# Nanobody replacements against the nucleoid-associated protein GTN53_24590

Target, the bacterial nucleoid-associated protein GTN53_24590: MAKMPNMNQIMKMAQDMSRKMEEQMDAIEVEGNAGGGMVKVTMNGHKNVLGVEISKEVVDPEDIEMLQDLVTAAVNDALAKVDEQMKDSVGLPGGLPGMPDGFPFPGM

Starting nanobody, numbered sequentially rather than by an antibody scheme: QVQLVESGGGLVQVGGSLRLSCVVSGSVFSLRAVGWYRQAPGKRREMVADIFGKGKIFYAGSVKGRFTISRDNAKKTSYLQMNNVKPEDTGVYYCRLVFGPMYWGQGTQVTVSS

All structures and binding outcomes here are predictions from modelled complexes, not measurements.

## Mutant 1: R32F

Replacing the binder's CDR1 residue Arg32 with phenylalanine makes the modelled interface deteriorate. Arg32 lies against Glu65 on a target helix and forms salt bridges with both Glu65 and Asp69. The mutant has no reliable binding pose, so its contacts cannot be read, but an uncharged ring is probably a poor partner for these carboxylates. The starting design remains the parent sequence.

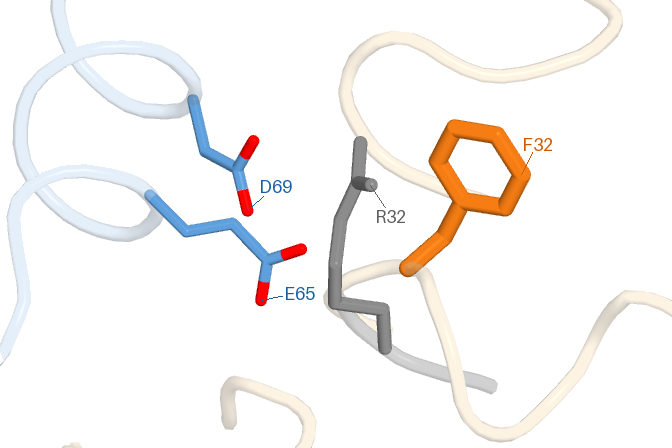
R32F overlaid on the parent's pose near target Glu65 and Asp69, with the old side chain in gray, the new one in orange and target residues in blue. Here and below, any dashes link polar atoms that lie close in one sampled model; the discussion ignores those that don't recur across predictions.

## Mutant 2: V98L

With leucine in place of Val98 in CDR3, the modelled interface improves greatly. Both side chains rest on the target's helical Ala73, and the new contacts appear elsewhere. Binder Arg96 now meets Ala73 too, binder Asp50 hydrogen-bonds to the backbone of target Gly35, and the backbone of binder Gly100 hydrogen-bonds to target Asn76. The longer leucine may fill the space over the small alanine better, letting its neighbours settle. This mutant becomes the parent sequence.

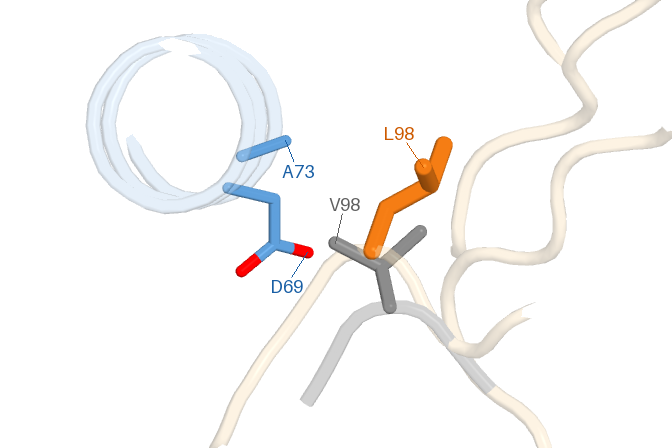
V98L beside target Asp69 and Ala73.

## Mutant 3: F52V

The CDR2 replacement F52V causes the modelled interface to deteriorate sharply. Phe52 covers the target's helical Met66, Asp69 and Leu70, and valine still reaches them all. Some contacts form nearby, including backbone hydrogen bonds from binder Gly53 and Lys54 to target Asp69 and Asp63, respectively. However, binder Met47 and Asp50 lose target Gly35, and binder Arg96 loses Ala73. A small side chain probably cannot support the same fit as a broad ring. Phe52 stays.

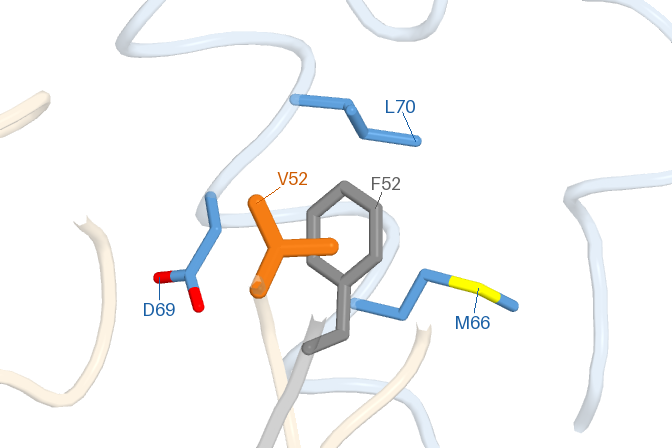
F52V with target Met66, Asp69 and Leu70.

## Mutant 4: R32H

Histidine at CDR1 position 32 makes the modelled interface deteriorate. It touches and hydrogen-bonds to target Asp69, but arginine's salt bridges and its contact with Glu65 are gone. The binder moves, gaining some packing through Phe52 and Phe58 while its Ala33 leaves Asp69 and its Lys54 loses a hydrogen bond to the target's Glu62 backbone. Histidine is shorter and mostly neutral, so this result, like R32F, suggests a need for a long, positive side chain. Arg32 is retained.

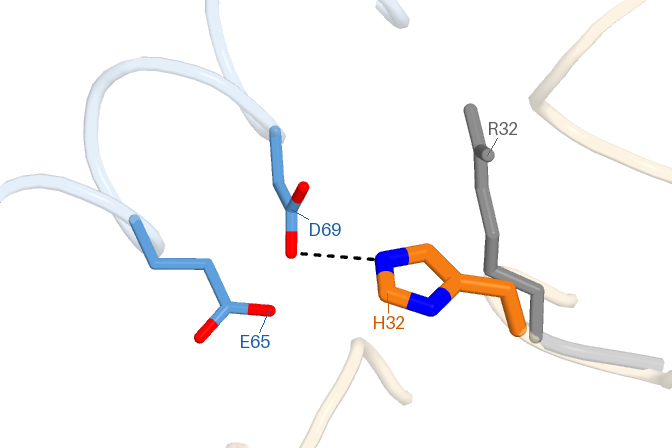
R32H near target Glu65 and Asp69, with the parent binder overlaid on the mutant's pose.

## Mutant 5: F52I

The modelled interface deteriorates badly when isoleucine replaces Phe52 in CDR2. Ile52 keeps target Asp69 and Leu70 but misses Met66. In the altered pose, the binder gains Phe58 contacts and a Leu98 backbone hydrogen bond to target Asn76, while its Ala33, Met47 and Lys54 all lose interactions. Hydrophobicity alone does not seem to be enough here, and the replacement is dropped.

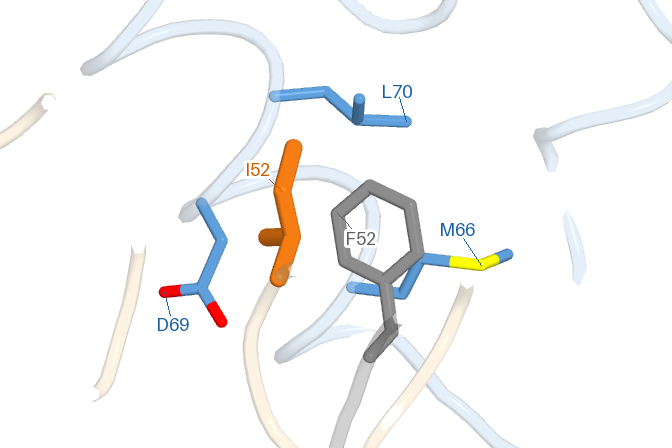
F52I with target Met66, Asp69 and Leu70.

## Mutant 6: F52L

Leucine at CDR2 position 52 makes the modelled interface deteriorate markedly. Like isoleucine, it touches target Asp69 and Leu70 without reaching Met66. The binder repositions, so that its Lys54 lies against target Glu65 and its Arg32 no longer does, and its Ala33 and Met47 also lose their packing. Leucine branches farther from the backbone than valine or isoleucine, yet fares poorly too, which points to the size and flat face of phenylalanine as the useful features. The parent sequence is unchanged.

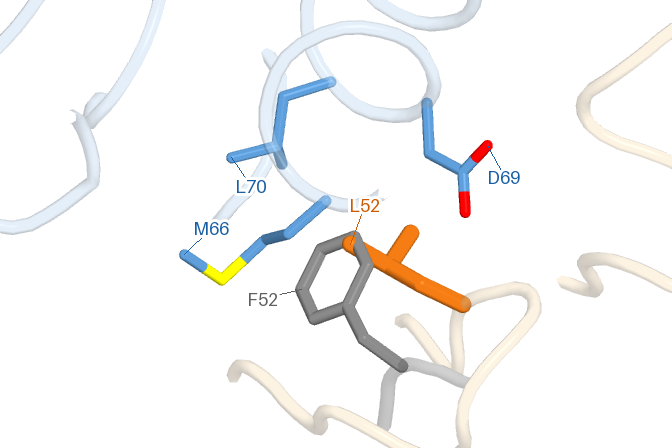
F52L with target Met66, Asp69 and Leu70.

## Mutant 7: F52L and G100S

Combining F52L in CDR2 with G100S in CDR3, the modelled interface deteriorates severely. Leu52 again misses target Met66, and Ser100 makes no lasting contact where the glycine backbone hydrogen-bonds to target Asn76. The pose changes, and a new salt bridge from binder Lys54 to target Glu65 does not compensate. Glycine may allow a loop shape that serine disfavors, but F52L is very damaging alone, so the serine's share is unknown. Neither replacement is kept.

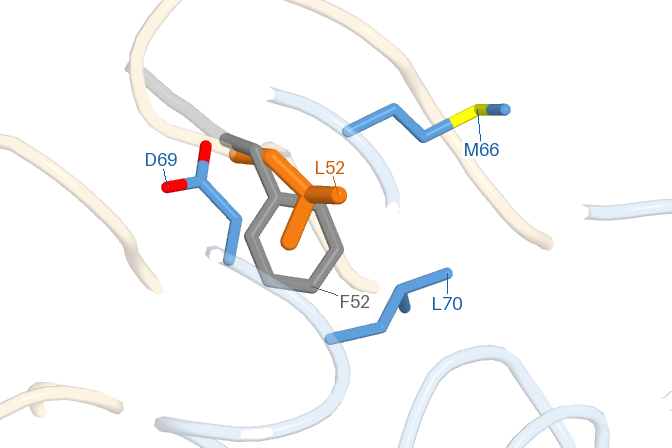
The F52L site of the double mutant near target Met66, Asp69 and Leu70, with the parent binder overlaid on the mutant's pose.

## Mutant 8: R96G

Changing Arg96, at the base of CDR3, to glycine makes the modelled interface deteriorate steeply. Arginine rests on target Ala73, whereas glycine has no stable contact. The binder shifts, losing the hydrogen bond from its Asp50 to target Gly35 and the packing of its Met102 on target Asn76. Removing the long side chain probably leaves a gap and loosens the loop. Arg96 remains.

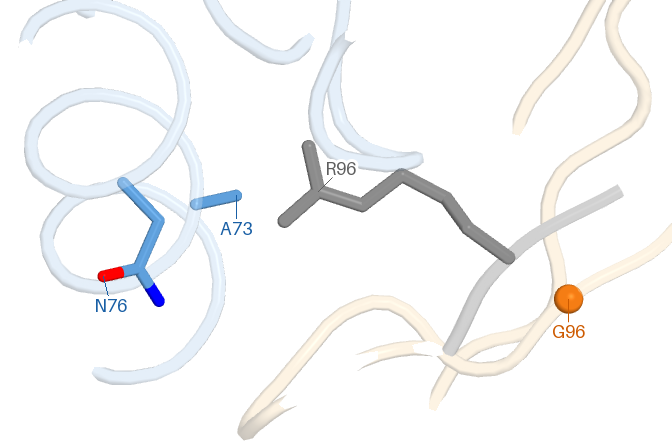
R96G near target Ala73 and Asn76.

## Mutant 9: F58L

The modelled interface improves when leucine replaces Phe58 in CDR2. The ring sits against target Met38 on a strand, Val58 in a loop and Met66 on a helix. Leucine only grazes Gly35, Met38 and Val58, so the contacts do not explain the gain. A smaller hydrophobic side chain may simply be easier to accommodate here. This mutant, carrying V98L and F58L, becomes the parent sequence.

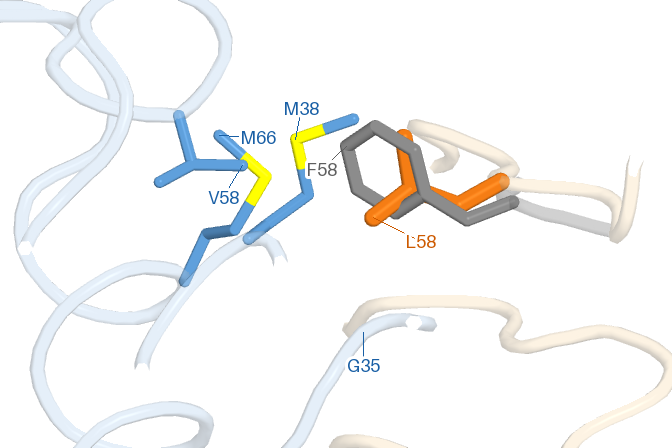
F58L with target Gly35, Met38, Val58 and Met66.

## Mutant 10: F52L with Leu58 in place

When F52L is made in CDR2 of the new parent sequence, the modelled interface deteriorates heavily. Phe52 here lies on target Met66 and Leu70, while the mutant yields no dependable pose. The ring appears to remain important with the smaller residue at binder position 58, and it is kept.

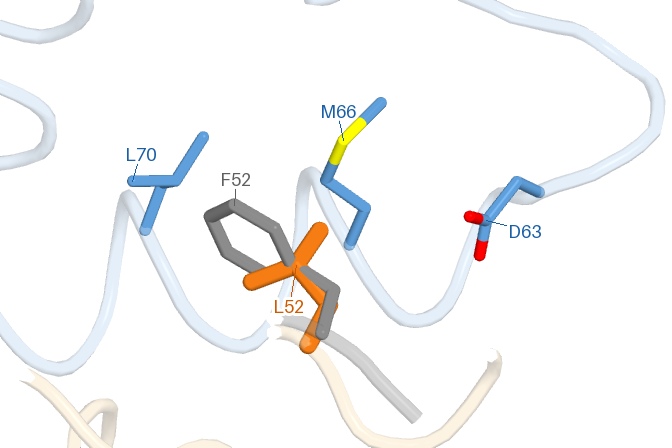
F52L overlaid on the parent's pose near target Asp63, Met66 and Leu70.

## Mutant 11: R32D and P101I

With R32D in CDR1 and P101I in CDR3, the modelled interface deteriorates drastically. No trustworthy pose emerges. In the parent sequence, Arg32 pairs with target Glu65 and Asp69, while Pro101 only brushes target Asn76. Putting a negative charge beside those carboxylates is the likelier cause, in line with the other replacements of Arg32, although the pair does not separate the effects. Both are discarded.

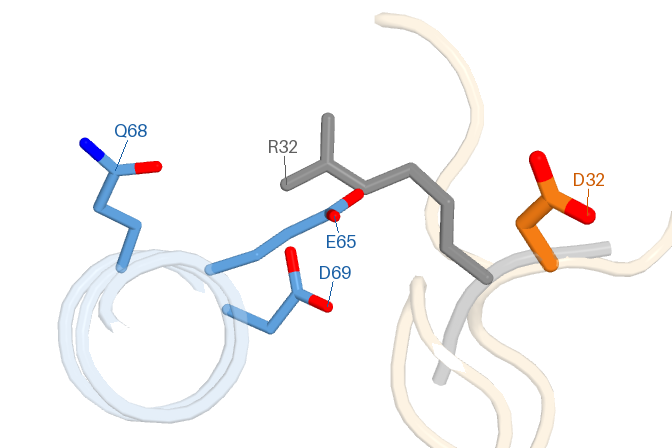
The R32D site of the double mutant with target Glu65, Gln68 and Asp69.

## Mutant 12: G53Y

Tyrosine in place of CDR2 Gly53 makes the modelled interface deteriorate substantially. Either residue makes only glancing contact with target Glu65, so the ring adds little. Meanwhile binder Arg32 loses both its packing and its salt bridge with Glu65. The bulky tyrosine may crowd the arginine or reshape the CDR2 turn. Gly53 stays.

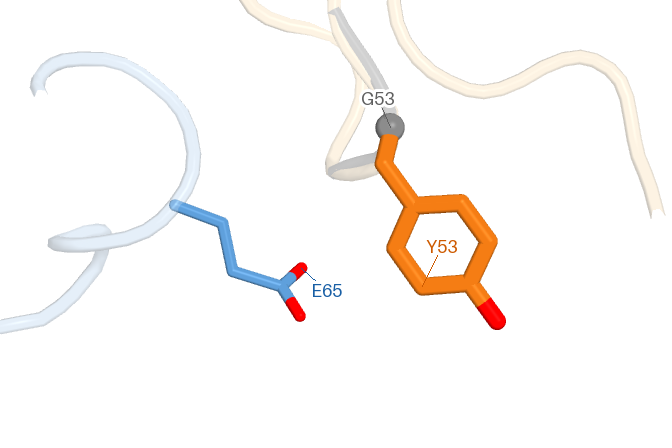
G53Y beside target Glu65.

## Mutant 13: P101L

The CDR3 replacement P101L leaves the modelled interface essentially unchanged. Proline skims target Asn76, and leucine has no persistent target contact. This position seems peripheral, with little need for proline's rigid ring. The parent sequence keeps Pro101.

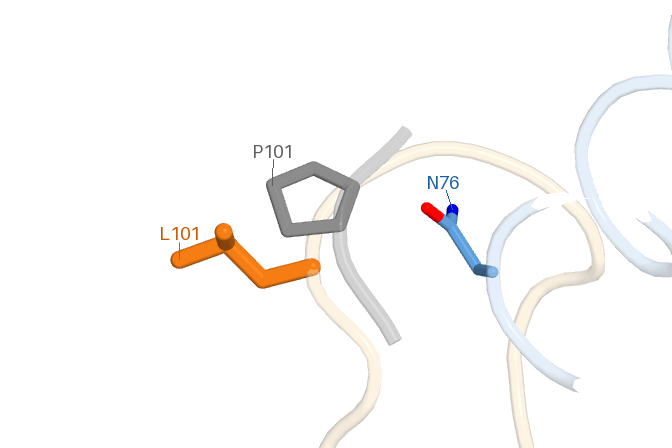
P101L near target Asn76.

## Mutant 14: L98Y

With tyrosine replacing Leu98 in CDR3, the modelled interface holds about level. In this parent sequence, Leu98 contacts target Asp69 and Ala73 and shares a backbone hydrogen bond with Ala73. Tyrosine keeps the packing and extends it to Leu70, but lacks the hydrogen bond, and these changes may offset each other. The site evidently has room for a larger residue, though Leu98 is retained.

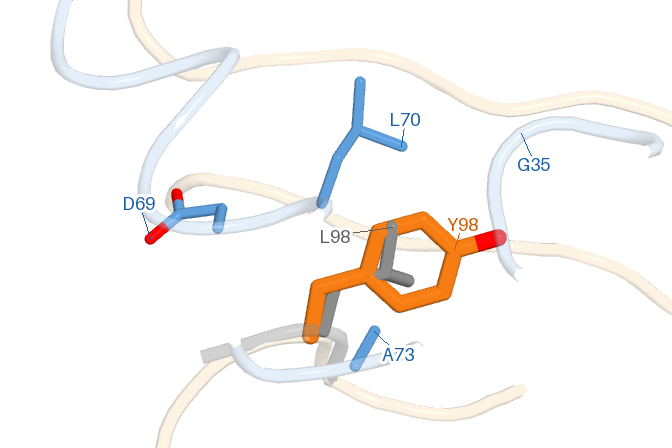
L98Y with target Gly35, Asp69, Leu70 and Ala73.

## Mutant 15: R96G with Leu58 in place

The modelled interface deteriorates sharply when the CDR3 replacement R96G is made in the current parent sequence. Arg96 here both rests on target Ala73 and hydrogen-bonds to its backbone, and glycine does neither. Binder Met102 again loses target Asn76, and extra packing by binder Phe52 and Leu58 does not make up the loss. The repeated effect on Met102 suggests that Arg96 helps position the rest of CDR3. The arginine stays.

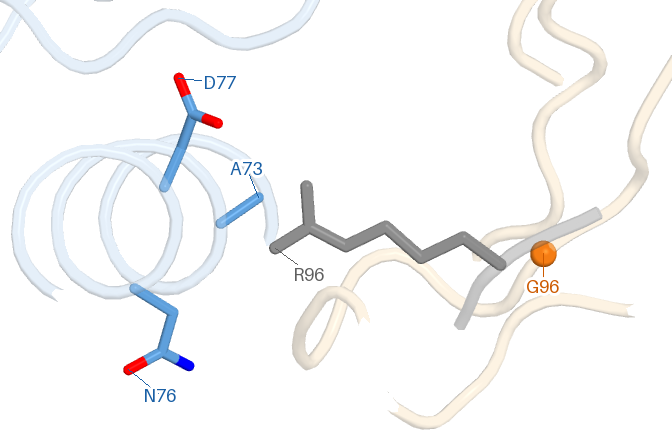
R96G near target Ala73, Asn76 and Asp77.

## Mutant 16: K56R and F99A

Together, K56R in CDR2 and F99A in CDR3 improve the modelled interface. Arg56 preserves lysine's contact with target Met66 and adds a hydrogen bond to the backbone of the target's loop residue Glu57, an interaction well suited to its guanidinium group. Phe99 only grazes target Asp69 and Thr72, whereas Ala99 sits against Asp69, as binder Phe52 now does too. The smaller residue may let CDR3 approach more closely, but neither replacement is tested alone, so the credit cannot be divided. Both enter the parent sequence.

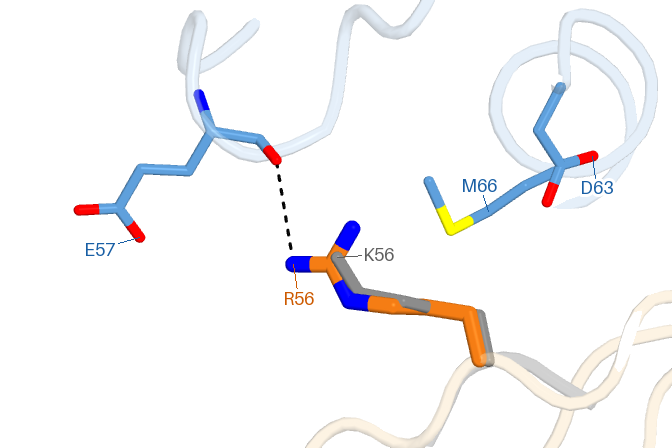
The K56R site of the double mutant near target Glu57, Asp63 and Met66, with the parent binder overlaid on the mutant's pose.

## Mutant 17: L98V and M102E

Under the paired CDR3 replacements L98V and M102E, the modelled interface deteriorates greatly. Val98 touches target Asp69 instead of leucine's partner, Ala73. Glu102 keeps methionine's contact with target Asn76 but brings a negative charge close to target Asp77. The binder moves, and its Arg32 loses the salt bridges to Glu65 and Asp69. Reversing the earlier gain at position 98 and adding charge repulsion could both contribute. Neither replacement is carried forward.

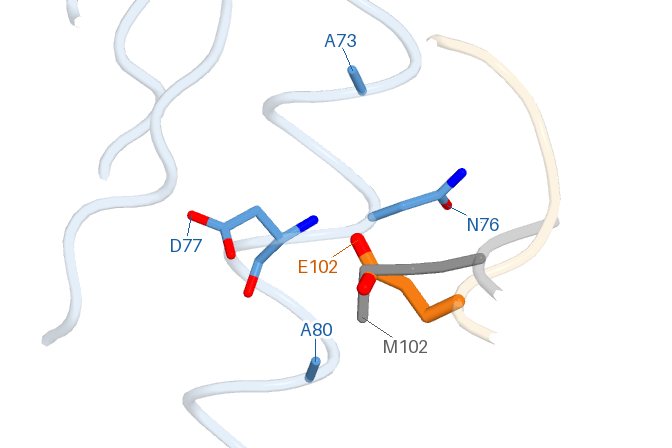
The M102E site of the double mutant with target Ala73, Asn76, Asp77 and Ala80.

## The resulting design

The best design is mutant 16, which carries K56R, F58L, V98L and F99A. Its modelled interface is greatly improved over the start and is predicted with confidence.

Final nanobody: QVQLVESGGGLVQVGGSLRLSCVVSGSVFSLRAVGWYRQAPGKRREMVADIFGKGRILYAGSVKGRFTISRDNAKKTSYLQMNNVKPEDTGVYYCRLLAGPMYWGQGTQVTVSS

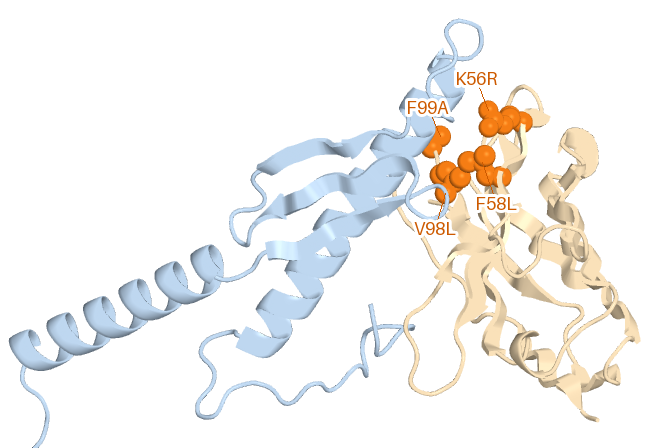
The final complex, with the target in pale blue, the binder in pale orange and the side chains that differ from the start as orange spheres.

## What this target wants from a binder

The predictions favor a binder that covers the target's helical face from Glu65 to Asn76, matching its acidic residues with positive charge and its nonpolar patches with well-sized hydrophobic side chains. Binder position 32 does best with arginine, which pairs with Glu65 and Asp69. Position 52 favors phenylalanine over Met66, Asp69 and Leu70. Arg96 and Leu98 cover target Ala73, and at position 98 tyrosine does about as well as leucine, while valine does much less well.

Around this core, the models prefer leucine to phenylalanine at binder position 58, and favor Arg56 and Ala99 as a pair. Binder Asp50, Lys54 and Arg56 hydrogen-bond to the target backbone at Gly35, Glu62 and Glu57, respectively, while binder Gly100 and Met102 meet Asn76. Position 101 tolerates leucine.

The predictions argue against neutral replacements for Arg32, aliphatic replacements for Phe52, removal of the Arg96 side chain and a bulky residue at Gly53. Acidic residues at binder positions 32 and 102 also look unfavorable beside the target's carboxylates, although that evidence comes only from double mutants.